Target, a prolamin-like domain-containing protein from Brassicaceae: METKQVKVMFLILSVIMALACRHQSEAQSPVPSPEACFAPIKSVKGCPEALERVKYGDFKGLGKDCCHAINGLPGDCFPIIFPQKPFAAYFVKRHCRGQSADFS

Starting antibody Fv: VH: QVQLVESGGGVVRPGRSLRLSCAASGFTISSEDMNWVRQAPGKGLEWVAYISGSGSVKYYRDSVKGRFTISRDDSKNTLYLQMNSLRTEDTAVYYCARIALGFSDDSGVYVYFDVWGLGTTVTVSS VL: DIVMTQSPLSLSVTPGEPASISCRSSQSLVAYKGISLLDWYLQKPGHSPQLLIYLASNRASGVPDRFSGSGSGTEYTLKISRVEAEDVGVYYCMQSFEGSITFGQGTKLEIK

Computed backbone of the complex, before any changes:
Amino acid sequence: METKQVKVMFLILSVIMALACRHQSEAQSPVPSPEACFAPIKSVKGCPEALERVKYGDFKGLGKDCCHAINGLPGDCFPIIFPQKPFAAYFVKRHCRGQSADFS
Amino acid sequence: QVQLVESGGGVVRPGRSLRLSCAASGFTISSEDMNWVRQAPGKGLEWVAYISGSGSVKYYRDSVKGRFTISRDDSKNTLYLQMNSLRTEDTAVYYCARIALGFSDDSGVYVYFDVWGLGTTVTVSS
Amino acid sequence: DIVMTQSPLSLSVTPGEPASISCRSSQSLVAYKGISLLDWYLQKPGHSPQLLIYLASNRASGVPDRFSGSGSGTEYTLKISRVEAEDVGVYYCMQSFEGSITFGQGTKLEIK
């Protein structure tokens, strides 16, 4: 695991813990783990690779099955999958909304 | 007639809190992804925070994580930035901005900020 | 983070003369199909920023053709062929490579 990935995961965990503490005074909102966020993506052939290529502007691999998995993710998963990349999250959500209109 | 108007800026001491508001007119923010961008005195623009149209996806620049919270109230068509534990380095003009897709014949799709607010000034000083 | 470095940070130009502003990135901004994810914004005095150039070389709607953008990789240039009084303001480059967002420091253009 690269040092940058460990640092990014640590920062994500810090933000998640801050949000969880805020919600724990109201006792209900579990924060998704990185594993829970990536599992639906990994279950679709080619979907992890397609998401990696989004970083380079390549959206061709975001087909219906991959978009179905993405559209089912909790919103809190996006900063875990795309750390510090709001434009990537924006584009993927817009692209996949068109692929899976039944979920909107 | 699309417009964004920020308010809630002021002068505060370090460690205090402010809440910025951004009132939208000419469009419904519930369908749009919105951002806060700031500009410190004599410095350039710096992206601060992002919220999706549904409100379910939020991003923060590292230097404000845990201190700032972006939110929206769709019934008031208004974007918010709650700023806690303010530091002198947070001194800036704060803009809200709408993200949009553009299309190019040669390049396909790109993302940019198409509507910006007028700005509200936050000064954090002893 | 991708660091964006503009030069010069300030520029005084006689009306009618050309101006050139450089933007250098700490890594290549070239994405799929050779597209450079580099935009230019202009912030006129008393106004909010407005998109000027997108994808390194394309003028946004309503932008005069005296503005041109060029470059690829890590080096980008905004040129104004003949500066007019209305061109005064601060010019920013912005990268959106990998879906992140970083602005340059800005270049203030003034009239002599």
């Amino acid at each position: 695991m690269e040092t940058k990935q460990v640092k990014v995961m640590f920062l994500i965990l810090s933000v998640i813990m801050a949000l969880a503490c805020r919600h724990q005074s109201e006792a209900q909102s579990p924060v998704p783990s990185p594993e829970a966020c990536f599992a639906p993506i990994k279950s679709v052939k080619g979907c992890p690779e397609a998401l990696e290529r989004v970083k380079y502007g390549d959206f061709k691999g975001l087909g219906k099955d991959c978009c179905h998995a993405i559209n089912g993710l909790p919103g809190d998963c996006f900063p875990i999958i795309f750390p510090q990349k709001p434009f990537a999250a924006y584009f993927v959500k817009r692209h996949c909304r068109g692929q899976s209109a039944d979920f909107s | 007639q699309v417009q964004l108007v920020e308010s809630g800026g002021g002068v505060v001491r370090p460690g205090r809190s402010l809440r910025l508001s951004c009132a939208a007119s000419g469009f419904t923010i519930s369908s749009e992804d919105m951002n806060w961008v700031r500009q410190a005195p004599g410095k350039g623009l710096e992206w601060v925070a992002y919220i999706s149209g549904s409100g379910s996806v939020k991003y923060y620049r590292d230097s404000v994580k845990g201190r700032f919270t972006i939110s929206r109230d769709d019934s008031k068509n208004t974007l918010y930035l709650q700023m806690n534990s303010l530091r002198t380095e947070d001194t800036a003009v704060y803009y809200c901005a709408r993200i949009a897709l553009g299309f190019s014949d040669d390049s396909g799709v790109y993302v940019y900020f198409d509507v910006w607010g007028l700005g509200t000034t936050v000064t954090v000083s002893s | 983070d991708i660091v964006m470095t503009q030069s010069p940070l300030s520029l005084s130009v006689t009306p009618g003369e050309p101006a050139s502003i450089s933007c250098r990135s700490s890594q290549s901004l070239v994405a799929y199909k050779g597209i450079s994810l580099l935009d230019w914004y202009l912030q006129k005095p008393g106004h909010s920023p407005q998109l000027l150039i997108y994808l390194a070389s394309n003028r946004a709607s309503g932008v005069p053709d005296r503005f041109s953008g060029s470059g690829s990789g890590t080096e980008y240039t905004l040129k104004i062929s003949r500066v007019e009084a209305e061109d005064v303001g601060v010019y920013y480059c912005m990268q959106s490579f990998e879906g992140s967002i970083t602005f340059g420091q800005g270049t203030k253009l003034e009239i002599k």

The site centers on a helical stretch of the target carrying Pro86, Phe87, Tyr90 and Phe91, which meets mostly hydrophobic side chains from both antibody chains. Heavy-chain CDR2 covers one flank, around target Phe78 to Gln84, while the light chain reaches target Lys55 to Asp58.

All structures and binding changes here are computed, and none has been checked by experiment. Numbering is sequential along each chain, and residues without a heavy-chain or light-chain label belong to the target.

## Variant 1

The swaps are heavy-chain K58V and I99W with light-chain G99V. The lysine only grazes Pro79, the isoleucine rests on Phe87 and Tyr90, and the glycine makes a backbone-to-backbone hydrogen bond with Phe87.

In this model, the swaps appear to leave the antibody far worse at binding than the starting design, which remains the reference. No reliable pose emerges. Crowding near Phe87 by the tryptophan or the light-chain valine is a plausible cause.

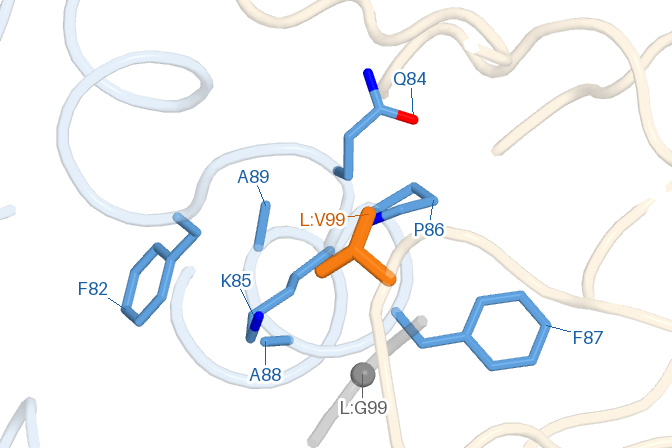
Light-chain G99V overlaid on the reference pose near Pro86 and Phe87, with the old residue gray, the new one orange and the target blue. Dashes in these pictures mark polar contacts in a single prediction; the description keeps to bonds found in a majority of the models.

## Variant 2

This one combines heavy-chain I99V, F103Y and V111A. The original isoleucine and valine both touch Phe87 and Tyr90, while the phenylalanine has no consistent contact.

Binding is predicted to be stronger, and this variant becomes the reference. Heavy-chain Val99 keeps its partners, heavy-chain Ala111 adds Phe91, and heavy-chain Tyr103 remains unengaged. Light-chain Glu98 gains a hydrogen bond to Tyr56, while light-chain Met94 loses its packing against Phe87. Smaller side chains may let the target's rings settle closer, though no single swap can take the credit.

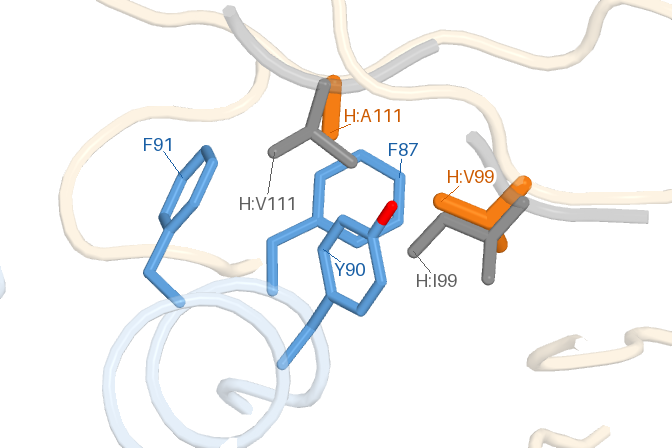
Heavy-chain V111A and I99V beside Phe87, Tyr90 and Phe91.

## Variant 3

Heavy-chain S54M changes a serine with no lasting contact, and light-chain S96G changes one that lies against Phe87.

Adding these should weaken binding, so the reference stands. The methionine only brushes Arg97, and the glycine loses touch with Phe87. The likely cost is a central contact given up for very little at the rim.

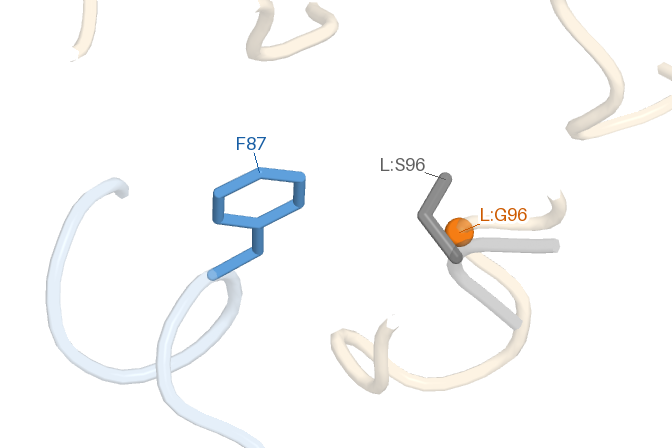
Light-chain S96G beside Phe87.

## Variant 4

Heavy-chain S56R comes with light-chain I101T. The serine skims Gly75, Asp76 and Lys93, and the isoleucine sits against Pro86 and Phe87.

By the model's reckoning, this is a far weaker binder than the reference. The arginine forms no salt bridge with Asp76, and neighboring heavy-chain Val57 loses Gly75 and Lys93. The threonine keeps Phe87 but drops Pro86. Lost packing in either place could be responsible.

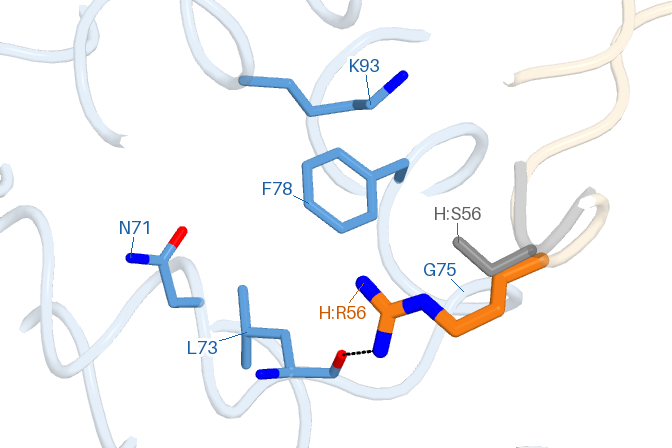
Heavy-chain S56R near Gly75, Phe78 and Lys93.

## Variant 5

Here heavy-chain V57I joins light-chain Y32D and G99R. The valine contacts Gly75, Phe78 and Lys93. The tyrosine lies along Tyr56 to Asp58, bonding backbone to backbone with Tyr56, as the glycine does with Phe87.

As a result, predicted affinity falls sharply, and the model finds no convincing pose. An aspartate might be repelled by Asp58, and an arginine may not fit in the glycine's place.

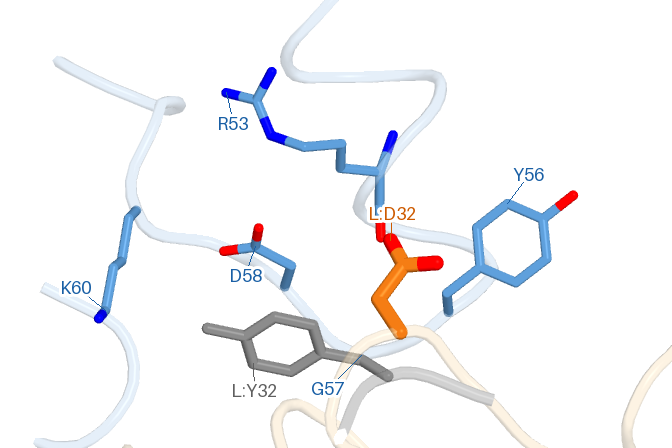
Light-chain Y32D overlaid on the reference pose near Tyr56, Gly57 and Asp58.

## Variant 6

The swaps are heavy-chain L101F and light-chain G99E and I101V. The leucine touches Tyr90 and Phe91, the glycine bonds to the Phe87 backbone, and the isoleucine covers Pro86 and Phe87.

Computed binding after these swaps is much weaker, with no dependable pose to inspect. Replacement of light-chain Gly99 is becoming a common thread, although the other swaps may also disturb the fit.

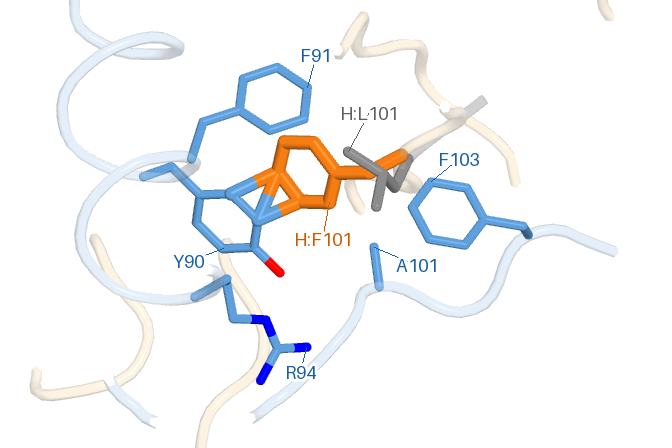
Heavy-chain L101F near Tyr90, Phe91 and Arg94.

## Variant 7

This variant carries heavy-chain V57W, Y59T and V99Q. Heavy-chain Val57 meets Gly75, Phe78 and Lys93, and heavy-chain Val99 meets Phe87 and Tyr90. The tyrosine hydrogen-bonds to the backbone of Phe78 and Phe82 while nestling among Pro79, Gln84, Lys85, Pro86 and Ala89.

In the model, this set leaves the antibody far worse at binding, and its placement is uncertain. Threonine is probably too short to replace the tyrosine's bonds, and glutamine brings a polar group into a hydrophobic patch.

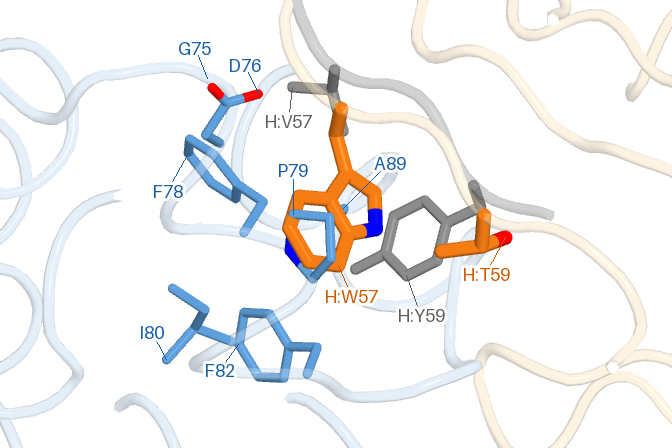
Heavy-chain V57W and Y59T overlaid on the reference pose near Gly75, Phe78, Pro79 and Phe82.

## Variant 8

Heavy-chain A111F and light-chain A31F each put a ring in place of an alanine. The first alanine touches Phe87, Tyr90 and Phe91, and the second touches Tyr56.

The variant's predicted binding is far weaker than the reference's, with no trustworthy pose. Both alanines already reach aromatic residues, so there may be no room for another ring.

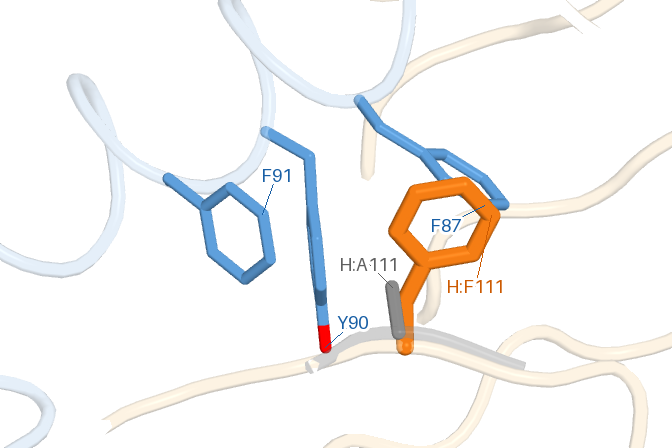
Heavy-chain A111F overlaid on the reference pose against Phe87, Tyr90 and Phe91.

## Variant 9

Light-chain M94L and G99Q both sit near Phe87, which the methionine grazes and the glycine holds through its backbone.

Adding this pair should make binding much weaker. The model cannot place the antibody with confidence. Since the leucine is a conservative change at a marginal contact, losing the glycine is the likelier cause.

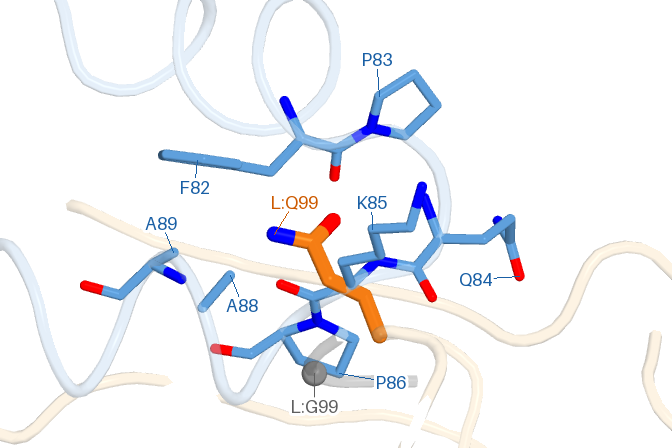
Light-chain G99Q overlaid on the reference pose near Lys85, Pro86 and Ala88.

## Variant 10

Light-chain S96T, E98Q and G99A are all small changes in CDR3. The serine and glycine contact Phe87. The glutamate leans on Lys55, hydrogen-bonds to Tyr56 and forms a salt bridge with Lys85.

The model rates this a far weaker binder and settles on no clear pose. Even a methyl group may be too much at the glycine, but neutralizing the glutamate is also a credible explanation.

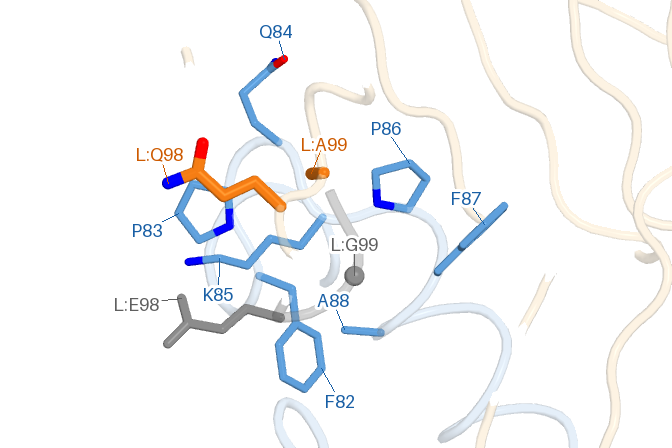
Light-chain G99A and E98Q overlaid on the reference pose near Lys85, Pro86 and Phe87.

## Variant 11

Heavy-chain Y103N accompanies light-chain Y32F and S100D. Heavy-chain Tyr103 has no stable contact, light-chain Tyr32 lines Tyr56 to Asp58, and the serine lightly touches Gln84, Lys85 and Pro86.

With these swaps, modelled affinity drops steeply and no reliable pose remains. The old contacts do not explain so large a loss.

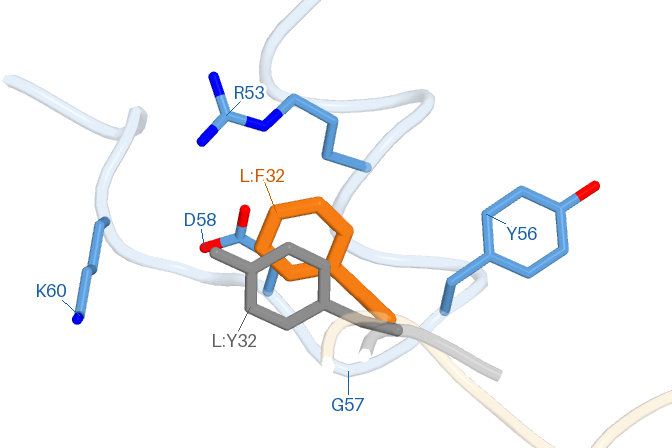
Light-chain Y32F near Arg53, Tyr56, Asp58 and Lys60.

## Variant 12

Light-chain Y32F returns, now with heavy-chain S107G. The tyrosine lies along Tyr56 to Asp58, and the serine has no regular partner on the target.

Predicted binding after this pair is stronger, making it the new reference. The phenylalanine keeps the tyrosine's packing and backbone bond to Tyr56, and the glycine stays unengaged, so these contacts leave the gain unexplained. The hydroxyl looks dispensable, which suggests that variant 11 suffers from heavy-chain Y103N or light-chain S100D.

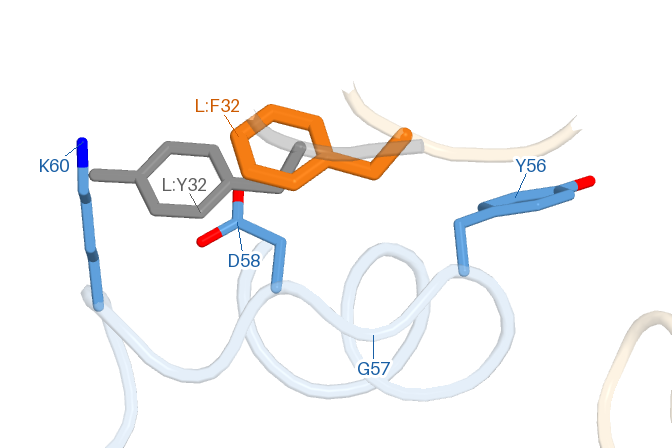
Light-chain Y32F beside Tyr56, Gly57 and Asp58.

## Variant 13

Heavy-chain L101W is combined with light-chain F97Y and E98I. The leucine now contacts Tyr90, Phe91 and Arg94, with its backbone bonded to Tyr90. The phenylalanine touches Tyr56, and the glutamate engages Lys55, Tyr56 and Lys85.

In this model, the swaps appear to leave binding far worse. The tryptophan keeps the packing but loses the hydrogen bond, and the tyrosine only grazes Tyr56 and Lys85. The isoleucine still touches Lys55 and Lys85, without the glutamate's salt bridge or hydrogen bonds. Those missing polar interactions probably matter.

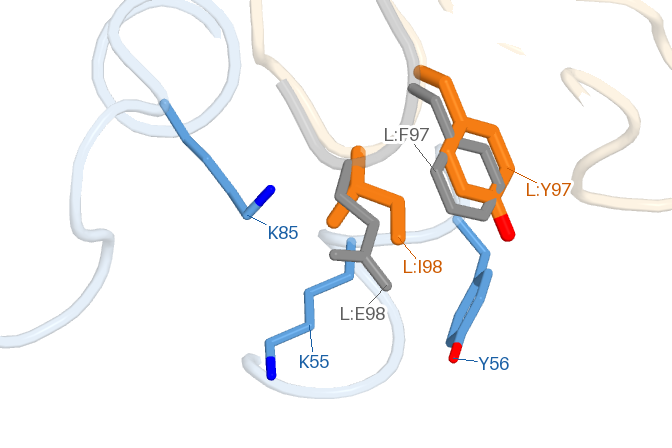
Light-chain E98I and F97Y beside Lys55, Tyr56 and Lys85.

## Variant 14

The swaps are heavy-chain D33E and Y59N with light-chain F32L. The aspartate rests on Tyr90, the tyrosine bonds to the Phe78 and Phe82 backbone, and the phenylalanine covers Tyr56 to Asp58.

This variant's computed binding is far below the reference's, and its pose is unresolved. Asparagine, like threonine earlier, is polar but probably lacks the tyrosine's reach and packing surface.

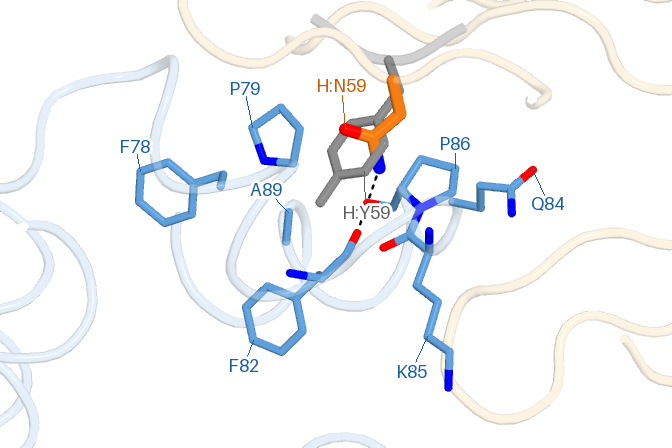
Heavy-chain Y59N among Phe78, Pro79, Phe82 and Pro86.

## Variant 15

Heavy-chain D33I replaces the aspartate against Tyr90, and light-chain I101L reshapes the side chain against Pro86 and Phe87.

Together they are expected to make binding much weaker. The new isoleucine keeps Tyr90, but the leucine loses Pro86 and the antibody shifts. Heavy-chain Trp47 also loses Pro86, and heavy-chain Tyr50 and Val99 lose Tyr90. New contacts, including a hydrogen bond from heavy-chain Tyr103 to Arg94, apparently do not compensate. As in variant 4, side-chain shape next to Pro86 may matter.

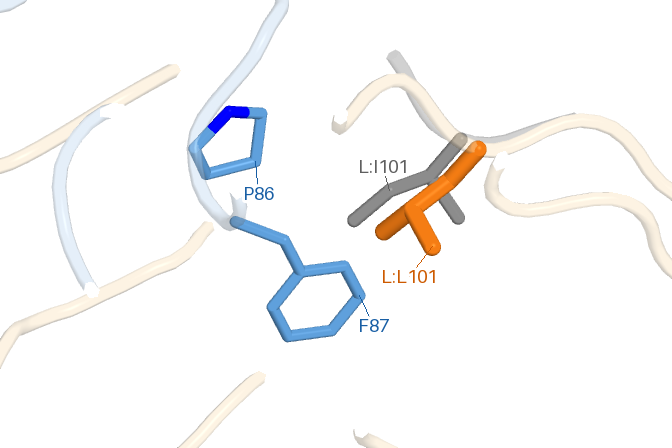
Light-chain I101L beside Pro86 and Phe87.

## Variant 16

Heavy-chain D33G is paired with light-chain S100H. The aspartate contacts Tyr90, while the serine skims Gln84, Lys85 and Phe87.

By the model's estimate, this is a far weaker binder, with no well-defined pose. Glycine could leave a gap beside Tyr90, and histidine could crowd a loop that runs close to the target.

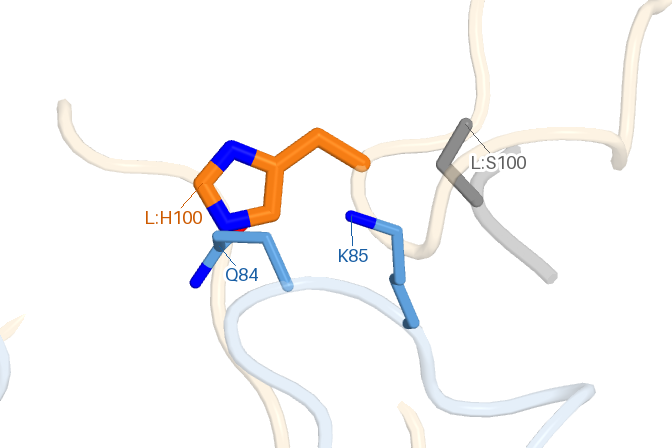
Light-chain S100H overlaid on the reference pose near Gln84 and Lys85.

## Variant 17

Heavy-chain Y59A and L101S come with light-chain S100E. The tyrosine bonds to Phe78 and Phe82, the leucine meets Tyr90, Phe91 and Arg94, and the serine sits at the edge of Gln84, Lys85 and Phe87.

Binding after these swaps is predicted to be far weaker, again without a dependable pose. Trimming the tyrosine and leucine likely removes substantial packing, and the glutamate may fit poorly.

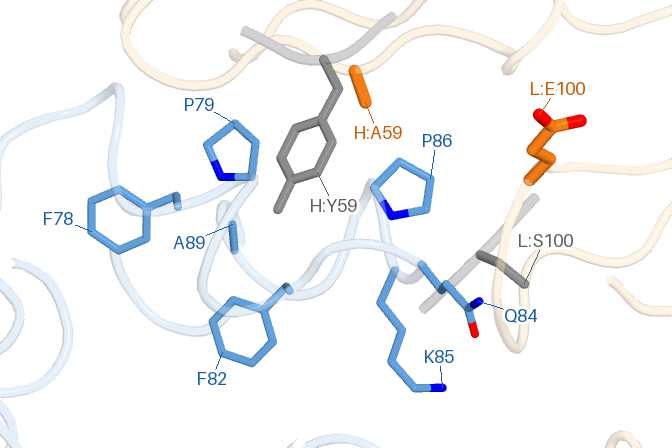
Heavy-chain Y59A and light-chain S100E near Phe78, Phe82, Gln84 and Lys85.

## What this target wants

The best design is variant 12, which carries heavy-chain I99V, F103Y, S107G and V111A plus light-chain Y32F. It is predicted to bind far better than the start, with a confidently modelled interface.

Final Fv: VH: QVQLVESGGGVVRPGRSLRLSCAASGFTISSEDMNWVRQAPGKGLEWVAYISGSGSVKYYRDSVKGRFTISRDDSKNTLYLQMNSLRTEDTAVYYCARVALGYSDDGGVYAYFDVWGLGTTVTVSS VL: DIVMTQSPLSLSVTPGEPASISCRSSQSLVAFKGISLLDWYLQKPGHSPQLLIYLASNRASGVPDRFSGSGSGTEYTLKISRVEAEDVGVYYCMQSFEGSITFGQGTKLEIK

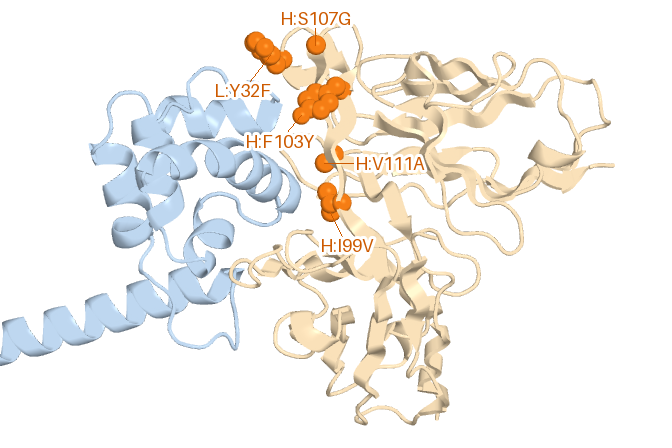
The final complex, with the target pale blue, the binder pale orange and side chains that differ from the start as orange spheres.

The predictions favor a compact hydrophobic surface against target Pro86, Phe87, Tyr90 and Phe91. That means small side chains at heavy-chain 99 and 111, leucine at heavy-chain 101, serine at light-chain 96 and isoleucine at light-chain 101. Heavy-chain Asp33 lines this patch too, as do heavy-chain Trp47, Tyr50 and Phe113, which no variant changes.

Around that core, they favor heavy-chain Tyr59 reaching the target backbone, light-chain Glu98 pairing with Lys85 and Tyr56, and an aromatic ring at light-chain 32. Light-chain Gly99 and Ser100 look best left alone, since every variant that replaces either loses its modelled pose.

The predictions disfavor added bulk against the aromatic patch, a shorter residue at heavy-chain 59 and loss of the charge at light-chain 98. Because every variant combines swaps, each of these single-position preferences is an inference.